# Substitutions in a minibinder against a Streptomycetaceae anti-sigma factor antagonist

Target, the anti-sigma factor antagonist: MTDSAAARFTTADRDSPAGPVVEVTGELDYDSAPGLRTVLHRALAVRPAPPKLVIDLGGLTFCDSTGLNALLQARIDAERQGTVVHLARPTPAVARVLEITGADQVFPVDPGPPAVVPDSPTT

Starting minibinder, 73 residues: MSERERRVREALEAVRRFAREGGDLADFEDLFKIAESVMIDFERHPEKYSPETRELVRRLIREWKEVLRKFLS

In silico complex, binder last:
């Protein structure tokens, strides 16, 4: 199955000192939002529940309301288990959508990459 | 009444209905698409909105953000 080879939308999971990171690349719209919902659902199903999940938007070139709703669903699901969802380094197009819709008031949004040096060491 | 004014009034009525009655995530998604459409059009073409209609858009934005905040709290 090579449907992901369309290269319109991809995700990559990675670990970081700040916790799990889901990197998003391409266009987030009606066609790609279901795949993102699945990836985020799986990331949030990991146990023990992480206190923080970062969605790195640095590769996202387009986001419509369907895409933003996928992010909002992930926020809702994360709150049920005590996970805080952060958005990182949105592109100008995505940042405008966040600002217009007020989503920037309900997500922590960081213009820089996810924290690579945590405030305190893990132990 | 212009088409843009009609769309703003329809979006505002939809936001107000959701604020009174609530809804599930699917209802919220539908509302968000309606509100986003008006807000993005206003951002791209503010000159096509009369002063009275711009005031309606300001009300829409304020009431929408309250709904968003409450739905996610």
């Amino acid at each position: 199955m090579t449907d992901s080879a369309a290269a319109r939308f991809t995700t990559a999971d990675r670990d970081s000192p700040a916790g799990p990171v889901v990197e998003v690349t391409g266009e987030l719209d009606y066609d790609s939002a279901p795949g993102l919902r699945t990836v985020l659902h799986r990331a949030l199903a990991v146990r023990p529940a992480p206190p923080k999940l970062v969605i790195d938007l640095g590769g996202l070139t387009f986001c419509d309301s369907t895409g933003l709703n996928a992010l909002l669903q992930a926020r809702i699901d994360a709150e049920r288990q005590g996970t805080v969802v952060h958005l990182a380094r949105p592109t100008p197009a995505v940042a405008r959508v966040l600002e217009i819709t007020g989503a920037d008031q309900v997500f922590p949004v960081d213009p820089g990459p996810p924290a690579v040096v945590p405030d305190s060491p893990t132990t | 009444m212009s088409e843009r004014e009609r769309r703003v009034r329809e979006a505002l009525e939809a936001v107000r209905r959701f604020a009174r009655e609530g809804g599930d995530l699917a209802d919220f998604e539908d509302l968000f698409k309606i509100a986003e459409s008006v807000m993005i059009d206003f951002e791209r073409h503010p000159e096509k909105y009369s002063p009275e209609t711009r005031e309606l858009v300001r009300r829409l934005i304020r009431e929408w953000k309250e709904v968003l905040r409450k739905f996610l709290s």

The site was mostly helical. Target residues L68, L72, I76, I100 and V106 offered hydrophobic surface, alongside polar S65, N69 and T101 and a loop at G102. The binder met them with helices 2 and 3.

All statements about binding here, structures and outcomes alike, came from computation rather than experiment. Each variant was made from and compared with the template, the best design up to that point. Substituted positions always belong to the binder.

## 1. Positions 25 and 69

Substituting L to F at position 25 and R to K at position 69 was expected to enhance affinity greatly. On helix 2, the leucine had contacted target I76, whereas the broader ring also reached L72 and Q73. On helix 3, the lysine gave up arginine's hydrogen bond to target Q105. Wider hydrophobic coverage plausibly outweighed that loss, although neither substitution was isolated. This variant became the template.

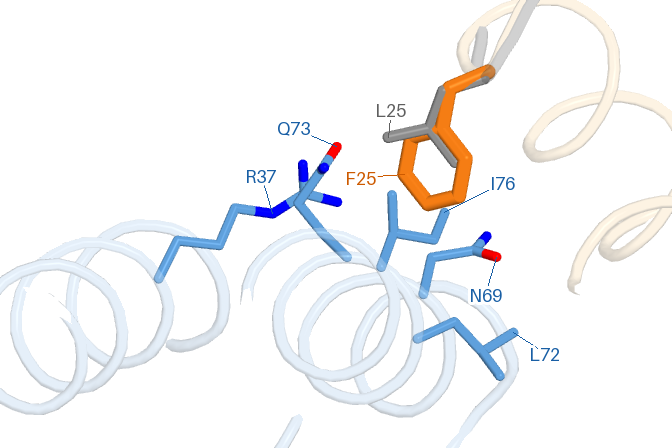
L to F at position 25, with the old side chain gray, the new one orange, and target R37, N69, L72, Q73 and I76 blue. These views use one predicted model apiece and draw its polar contacts as dashes; only those that persist from model to model count as bonds in the text.

## 2. Positions 32 and 64

The pair F to H at position 32 and W to F at position 64 was predicted to be helpful. On helix 2, histidine lost contact with target L72 and T101 but still lay against S65, L68 and N69, adding a hydrogen bond to N69. On helix 3, phenylalanine packed against target T101, whose backbone tryptophan had hydrogen-bonded. The credit could not be divided, and both entered the template.

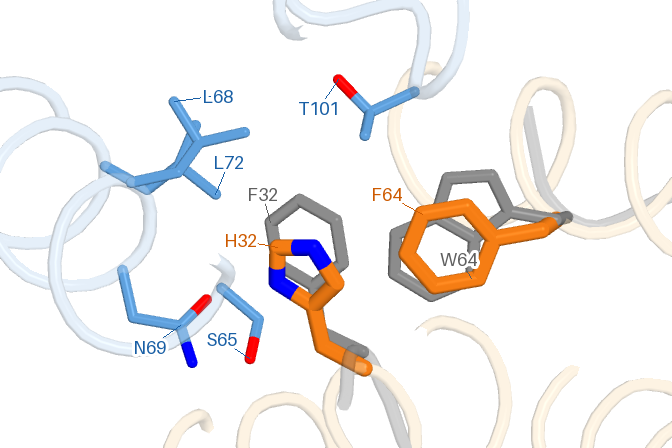
F to H at position 32 and W to F at position 64, with target S65, L68, N69, L72 and T101.

## 3. Position 28

Changing F to E at position 28 was expected to hurt badly. This helix 2 ring had only grazed target N69 and L72, and glutamate made no lasting contact. Binder F25 also lost target N69 and Q73, suggesting that F28 supported its neighbor's packing.

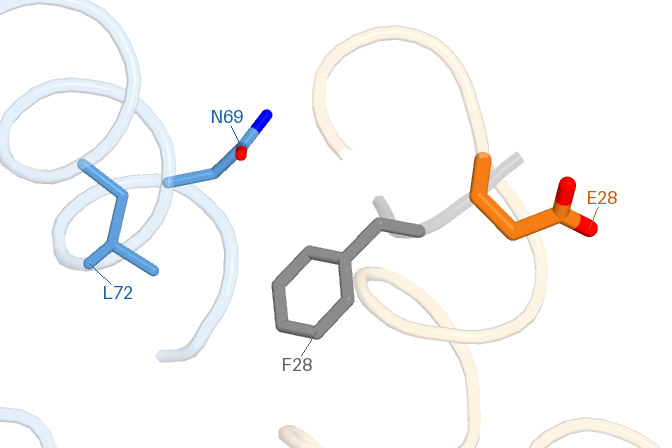
F to E at position 28, near target N69 and L72.

## 4. Position 28

F to D at position 28 was predicted to be very harmful. Aspartate lacked even the ring's light contact, and binder F25 came away from target N69, L72 and Q73. Both acids thus seemed poor replacements for a hydrophobic support.

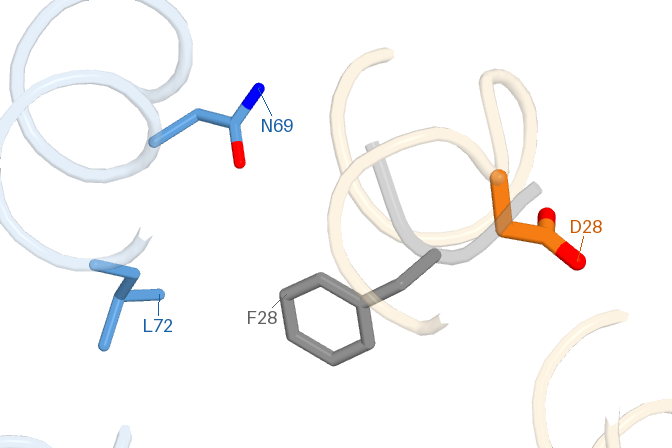
F to D at position 28, near target N69 and L72.

## 5. Positions 61 and 68

Together, I to R at position 61 and L to Q at position 68 were expected to reduce affinity sharply. On the template's helix 3, I61 had brushed target I100, while binder L68 had covered target L72, G102, A103 and V106. The variant could not be placed reliably. A polar amide probably suited that nonpolar patch poorly, but the arginine may have contributed.

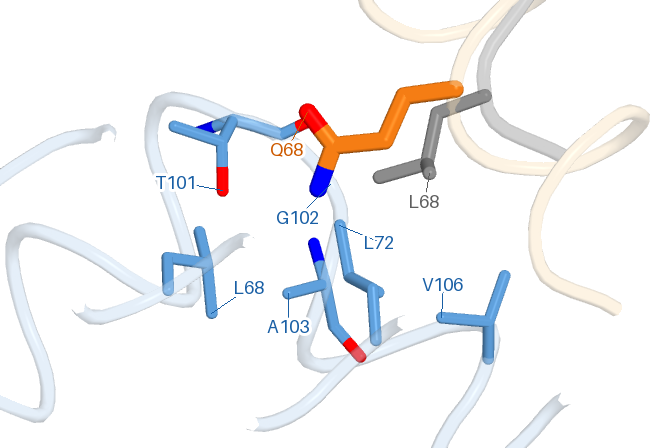
L to Q at position 68, overlaid on the template's pose, with target L72, G102, A103 and V106.

## 6. Position 33

K to N at position 33 was predicted to be harmless, without benefit. The helix 2 lysine had skimmed target S65 and T66, and asparagine hydrogen-bonded to S65 and N69. Binder E36 lost a hydrogen bond to target S65, however, perhaps offsetting the gain. The template was retained.

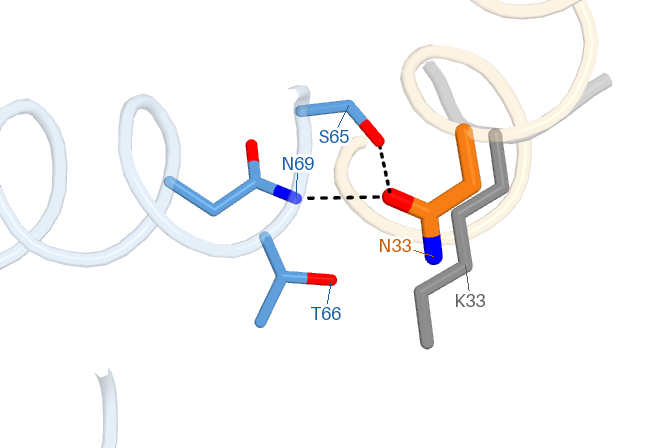
K to N at position 33, with target S65, T66 and N69.

## 7. Position 36

Shortening E to D at position 36 was expected to hurt substantially. From helix 2, glutamate had contacted target D64 and hydrogen-bonded to both the backbone and side chain of S65. Aspartate still touched S65 but kept only the backbone bond. Since the charge was unchanged, reach was probably what mattered.

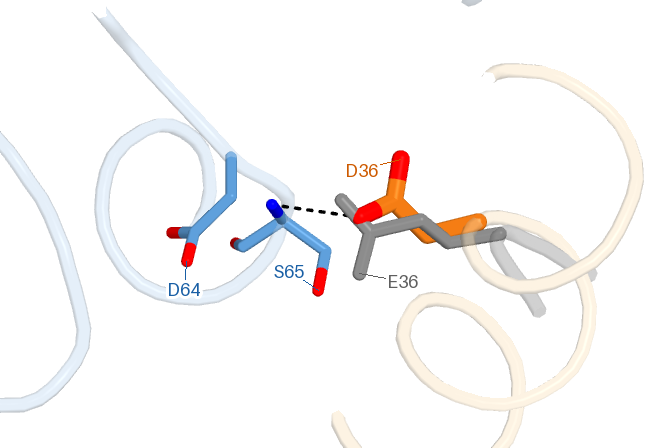
E to D at position 36, beside target D64 and S65.

## 8. Position 35

The substitution A to F at position 35 was expected to help. Alanine had made no consistent target contact, whereas the ring extended from helix 2 onto target I100, presumably burying more hydrophobic surface. Binder K33 also gained a hydrogen bond to target T66. This variant became the template.

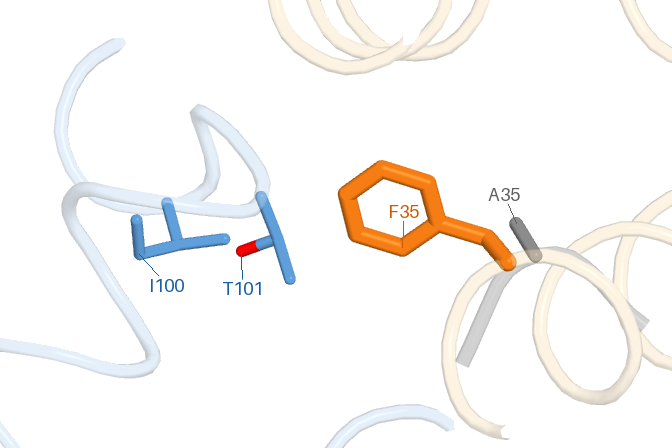
A to F at position 35, with target I100 and T101.

## 9. Positions 33 and 69

Predicted affinity hardly moved with K to Q at position 33 and K to Y at position 69. Glutamine lost the hydrogen bond to target T66 and merely brushed S65. Tyrosine, like lysine, only skirted target Q105 and V106. Both positions appeared peripheral, and neither substitution was kept.

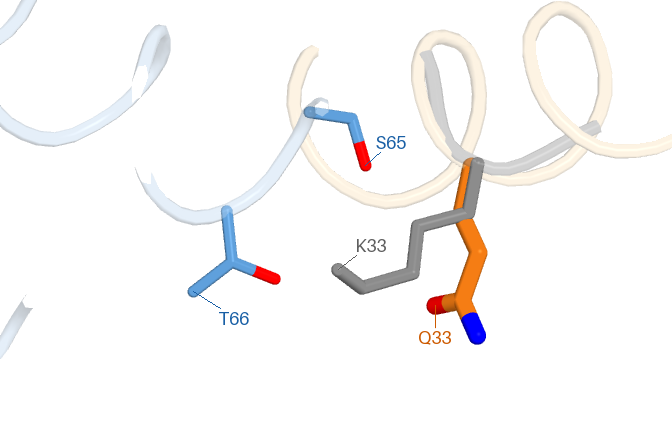
K to Q at position 33, with target S65 and T66.

## 10. Positions 25 and 32

Combining F to Y at position 25 with H to E at position 32 was predicted to be strongly harmful. Tyrosine hydrogen-bonded to the backbone of target Q73 but stopped packing against N69 and L72. Glutamate preserved the bond to target N69 while losing S65 and L68. Thinner packing at either position could have been responsible.

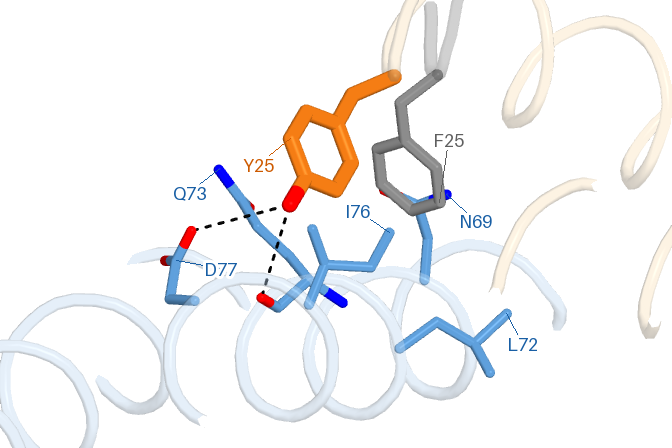
F to Y at position 25, with target N69, L72, Q73, I76 and D77.

## 11. Positions 33 and 65

K to N at position 33 with K to H at position 65 was predicted to be neutral. Asparagine hydrogen-bonded to target S65 instead of T66. On helix 3, histidine replaced lysine's bond to the target E99 backbone with bonds to Q105 and the I100 and G102 backbones. Packing lost by binder H32 and L68 may have balanced these additions. The template stood.

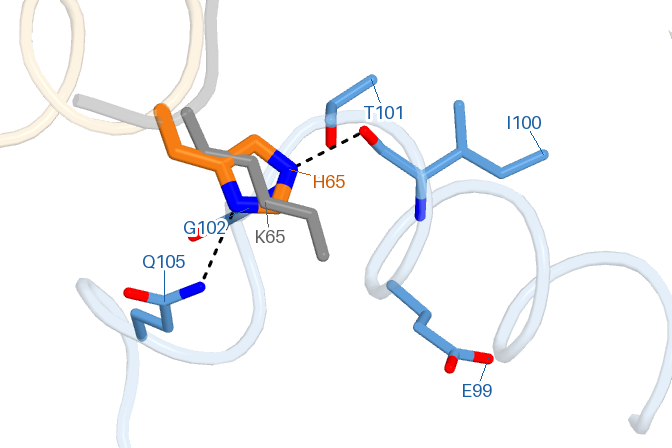
K to H at position 65, with target E99, I100, T101, G102 and Q105.

## 12. Positions 32 and 68

H to D at position 32 plus L to Q at position 68 was expected to reduce affinity severely. The binder adopted a different pose. Aspartate lacked histidine's hydrogen bond to target N69, and glutamine left the patch around target V106 for F62, C63 and D64. Either substitution might have unseated the original arrangement.

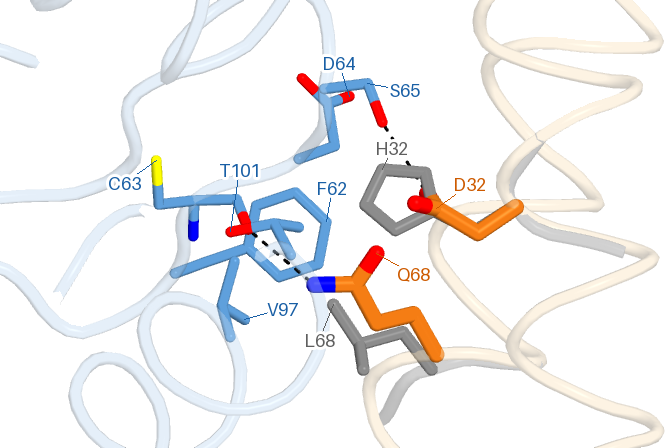
H to D at position 32 and L to Q at position 68, with the template overlaid on the new pose near target F62, C63, D64, S65 and T101.

## 13. Positions 36 and 72

A variant carrying E to Y at position 36 and L to Q at position 72 was expected to hurt binding greatly. Tyrosine exchanged glutamate's hydrogen bonds with target S65 for one to the C63 backbone. Near the end of helix 3, glutamine kept leucine's contacts with target R75, I76 and V106 and added a bond to R75. The loss at S65 echoed variant 7, though polarity beside I76 and V106 may also have been costly.

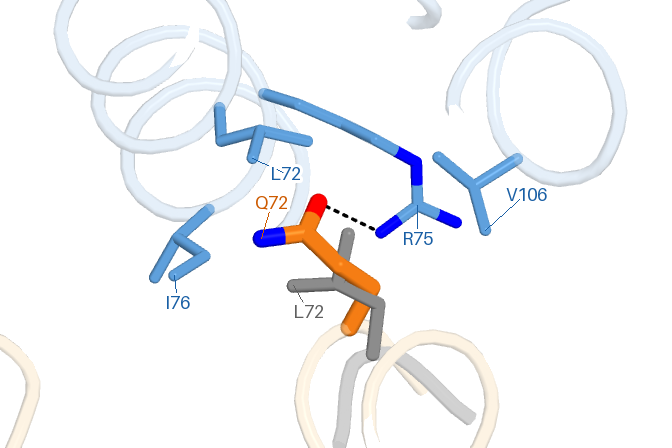
L to Q at position 72, with target L72, R75, I76 and V106.

## 14. Position 65

Exchanging K to R at position 65 was expected neither to help nor to hurt. Arginine kept the hydrogen bond to the target E99 backbone and the contact with G102, while trading packing against I100 for a backbone bond. Either long donor apparently served, and the template kept lysine.

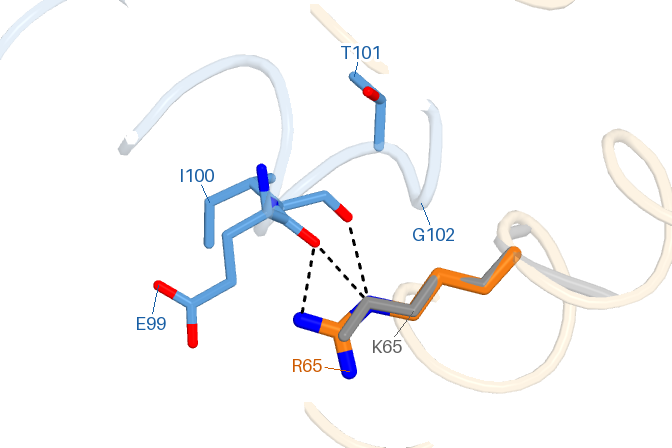
K to R at position 65, with target E99, I100, T101 and G102.

## 15. Positions 61 and 72

I to Y at position 61 alongside L to W at position 72 was predicted to be highly harmful. The isoleucine had lightly touched target I100, and the leucine had rested against R75, I76 and V106. No dependable pose emerged, so crowding by one or both larger rings was only a possible explanation.

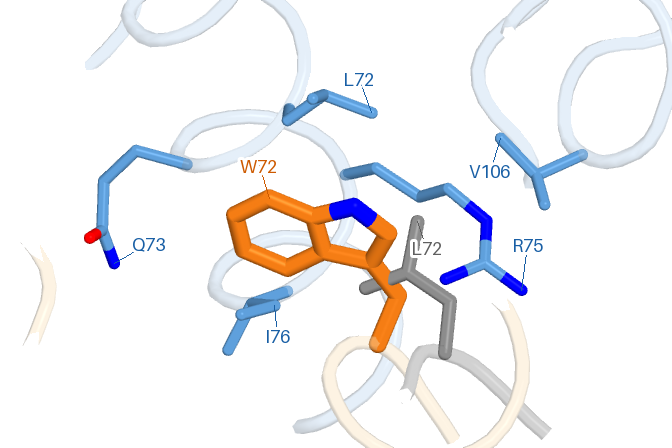
L to W at position 72, with target L72, Q73, R75, I76 and V106.

## 16. Position 25

On its own, F to Y at position 25 was expected to reduce affinity. The ring still covered target L72, Q73 and I76, and tyrosine added hydrogen bonds to the N69 and Q73 backbones. Yet binder F35 lost target I100, and binder L68 lost target V106. Accommodating the hydroxyl may have disturbed packing elsewhere.

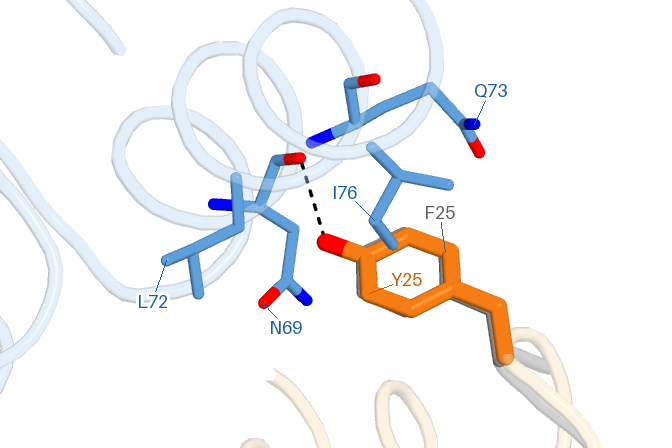
F to Y at position 25, with target N69, L72, Q73 and I76.

## 17. Position 64

F to I at position 64 was predicted to be very harmful. Phenylalanine had lain against target T101, while the shorter, branched isoleucine held no stable contact. Binder K33 also lost its bond to target T66. Hydrophobicity without a ring's reach seemed insufficient.

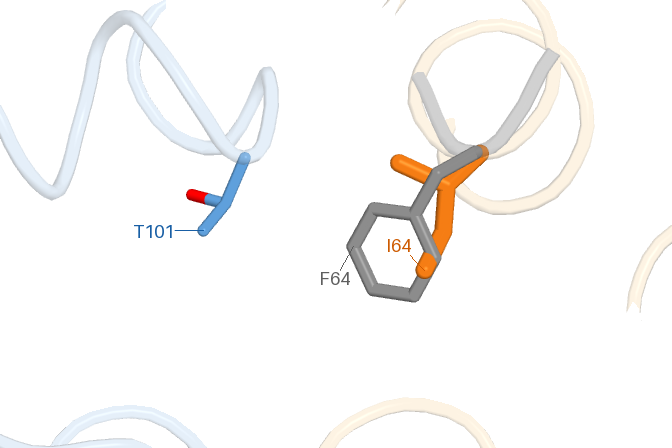
F to I at position 64, near target T101.

## 18. Position 25

Changing F to E at position 25 was expected to hurt severely. The ring had spanned target N69, L72, Q73 and I76, and the variant had no trustworthy placement. A carboxylate would probably have been costly to bury against the leucine and isoleucine there.

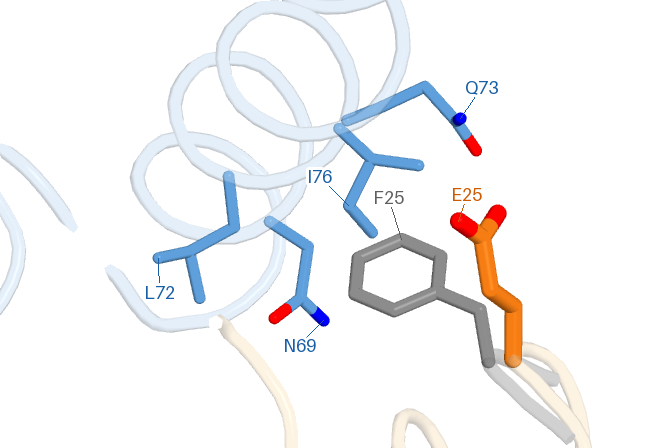
F to E at position 25, overlaid on the template's pose, with target N69, L72, Q73 and I76.

## 19. Position 68

L to E at position 68 was expected to reduce affinity steeply. Leucine had fitted against target L72, G102, A103 and V106, none of which could balance a charge, and the variant's pose was uncertain. This single substitution supported the inference from variants 5 and 12 that the patch preferred a nonpolar partner.

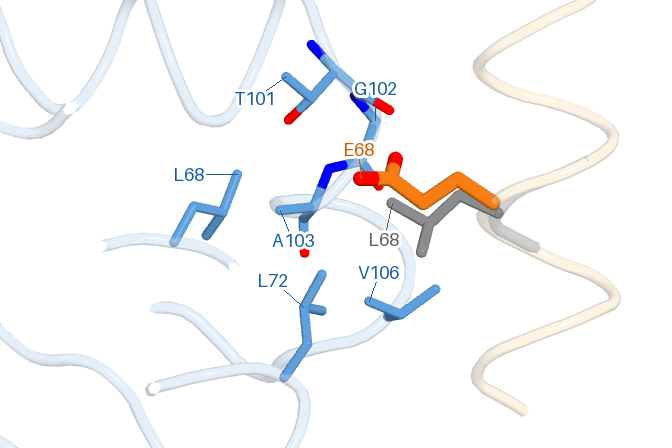
L to E at position 68, overlaid on the template's pose, with target L72, G102, A103 and V106.

## The design and the target's preferences

Variant 8 was the best overall, with predicted binding far better than the start. It carried the substituted residues F25, H32, F35, F64 and K69.

Its sequence: MSERERRVREALEAVRRFAREGGDFADFEDLHKIFESVMIDFERHPEKYSPETRELVRRLIREFKEVLKKFLS

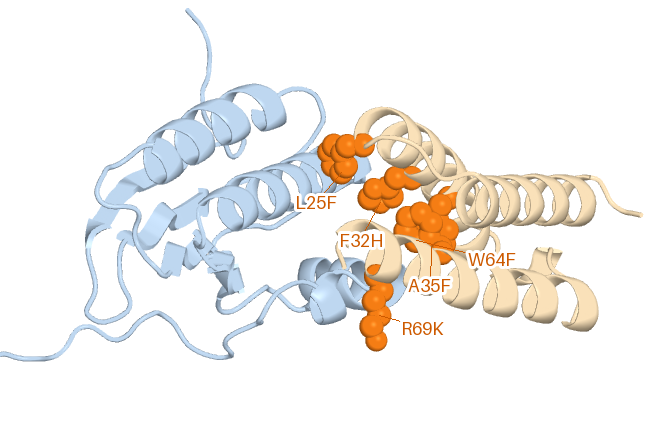
The whole final complex, with the target pale blue, the binder pale orange and side chains that differ from the start as orange spheres.

The predictions favored a hydrophobic face spread across both binder helices. This meant phenylalanine at 25 against target L72 and I76, at 28 beside it, at 35 against target I100 and at 64 against target T101. Binder L68 covered the patch around target A103 and V106, and binder L72, varied only in pairs, met target R75 and I76.

Among polar contacts, the predictions favored glutamate at 36, long enough to bond to both the backbone and side chain of target S65. Histidine at 32 engaged target N69, although its contribution was never isolated. Binder E29 and E43 formed modelled salt bridges with target R37 and R96 but were not varied. Positions 33, 65 and 69 tolerated alternatives, and extra hydrogen bonds there brought no predicted gain.

The predictions disfavored acids at 25, 28 and 68, a hydroxyl on the ring at 25, a shorter acid at 36 and a branched aliphatic residue in place of the ring at 64.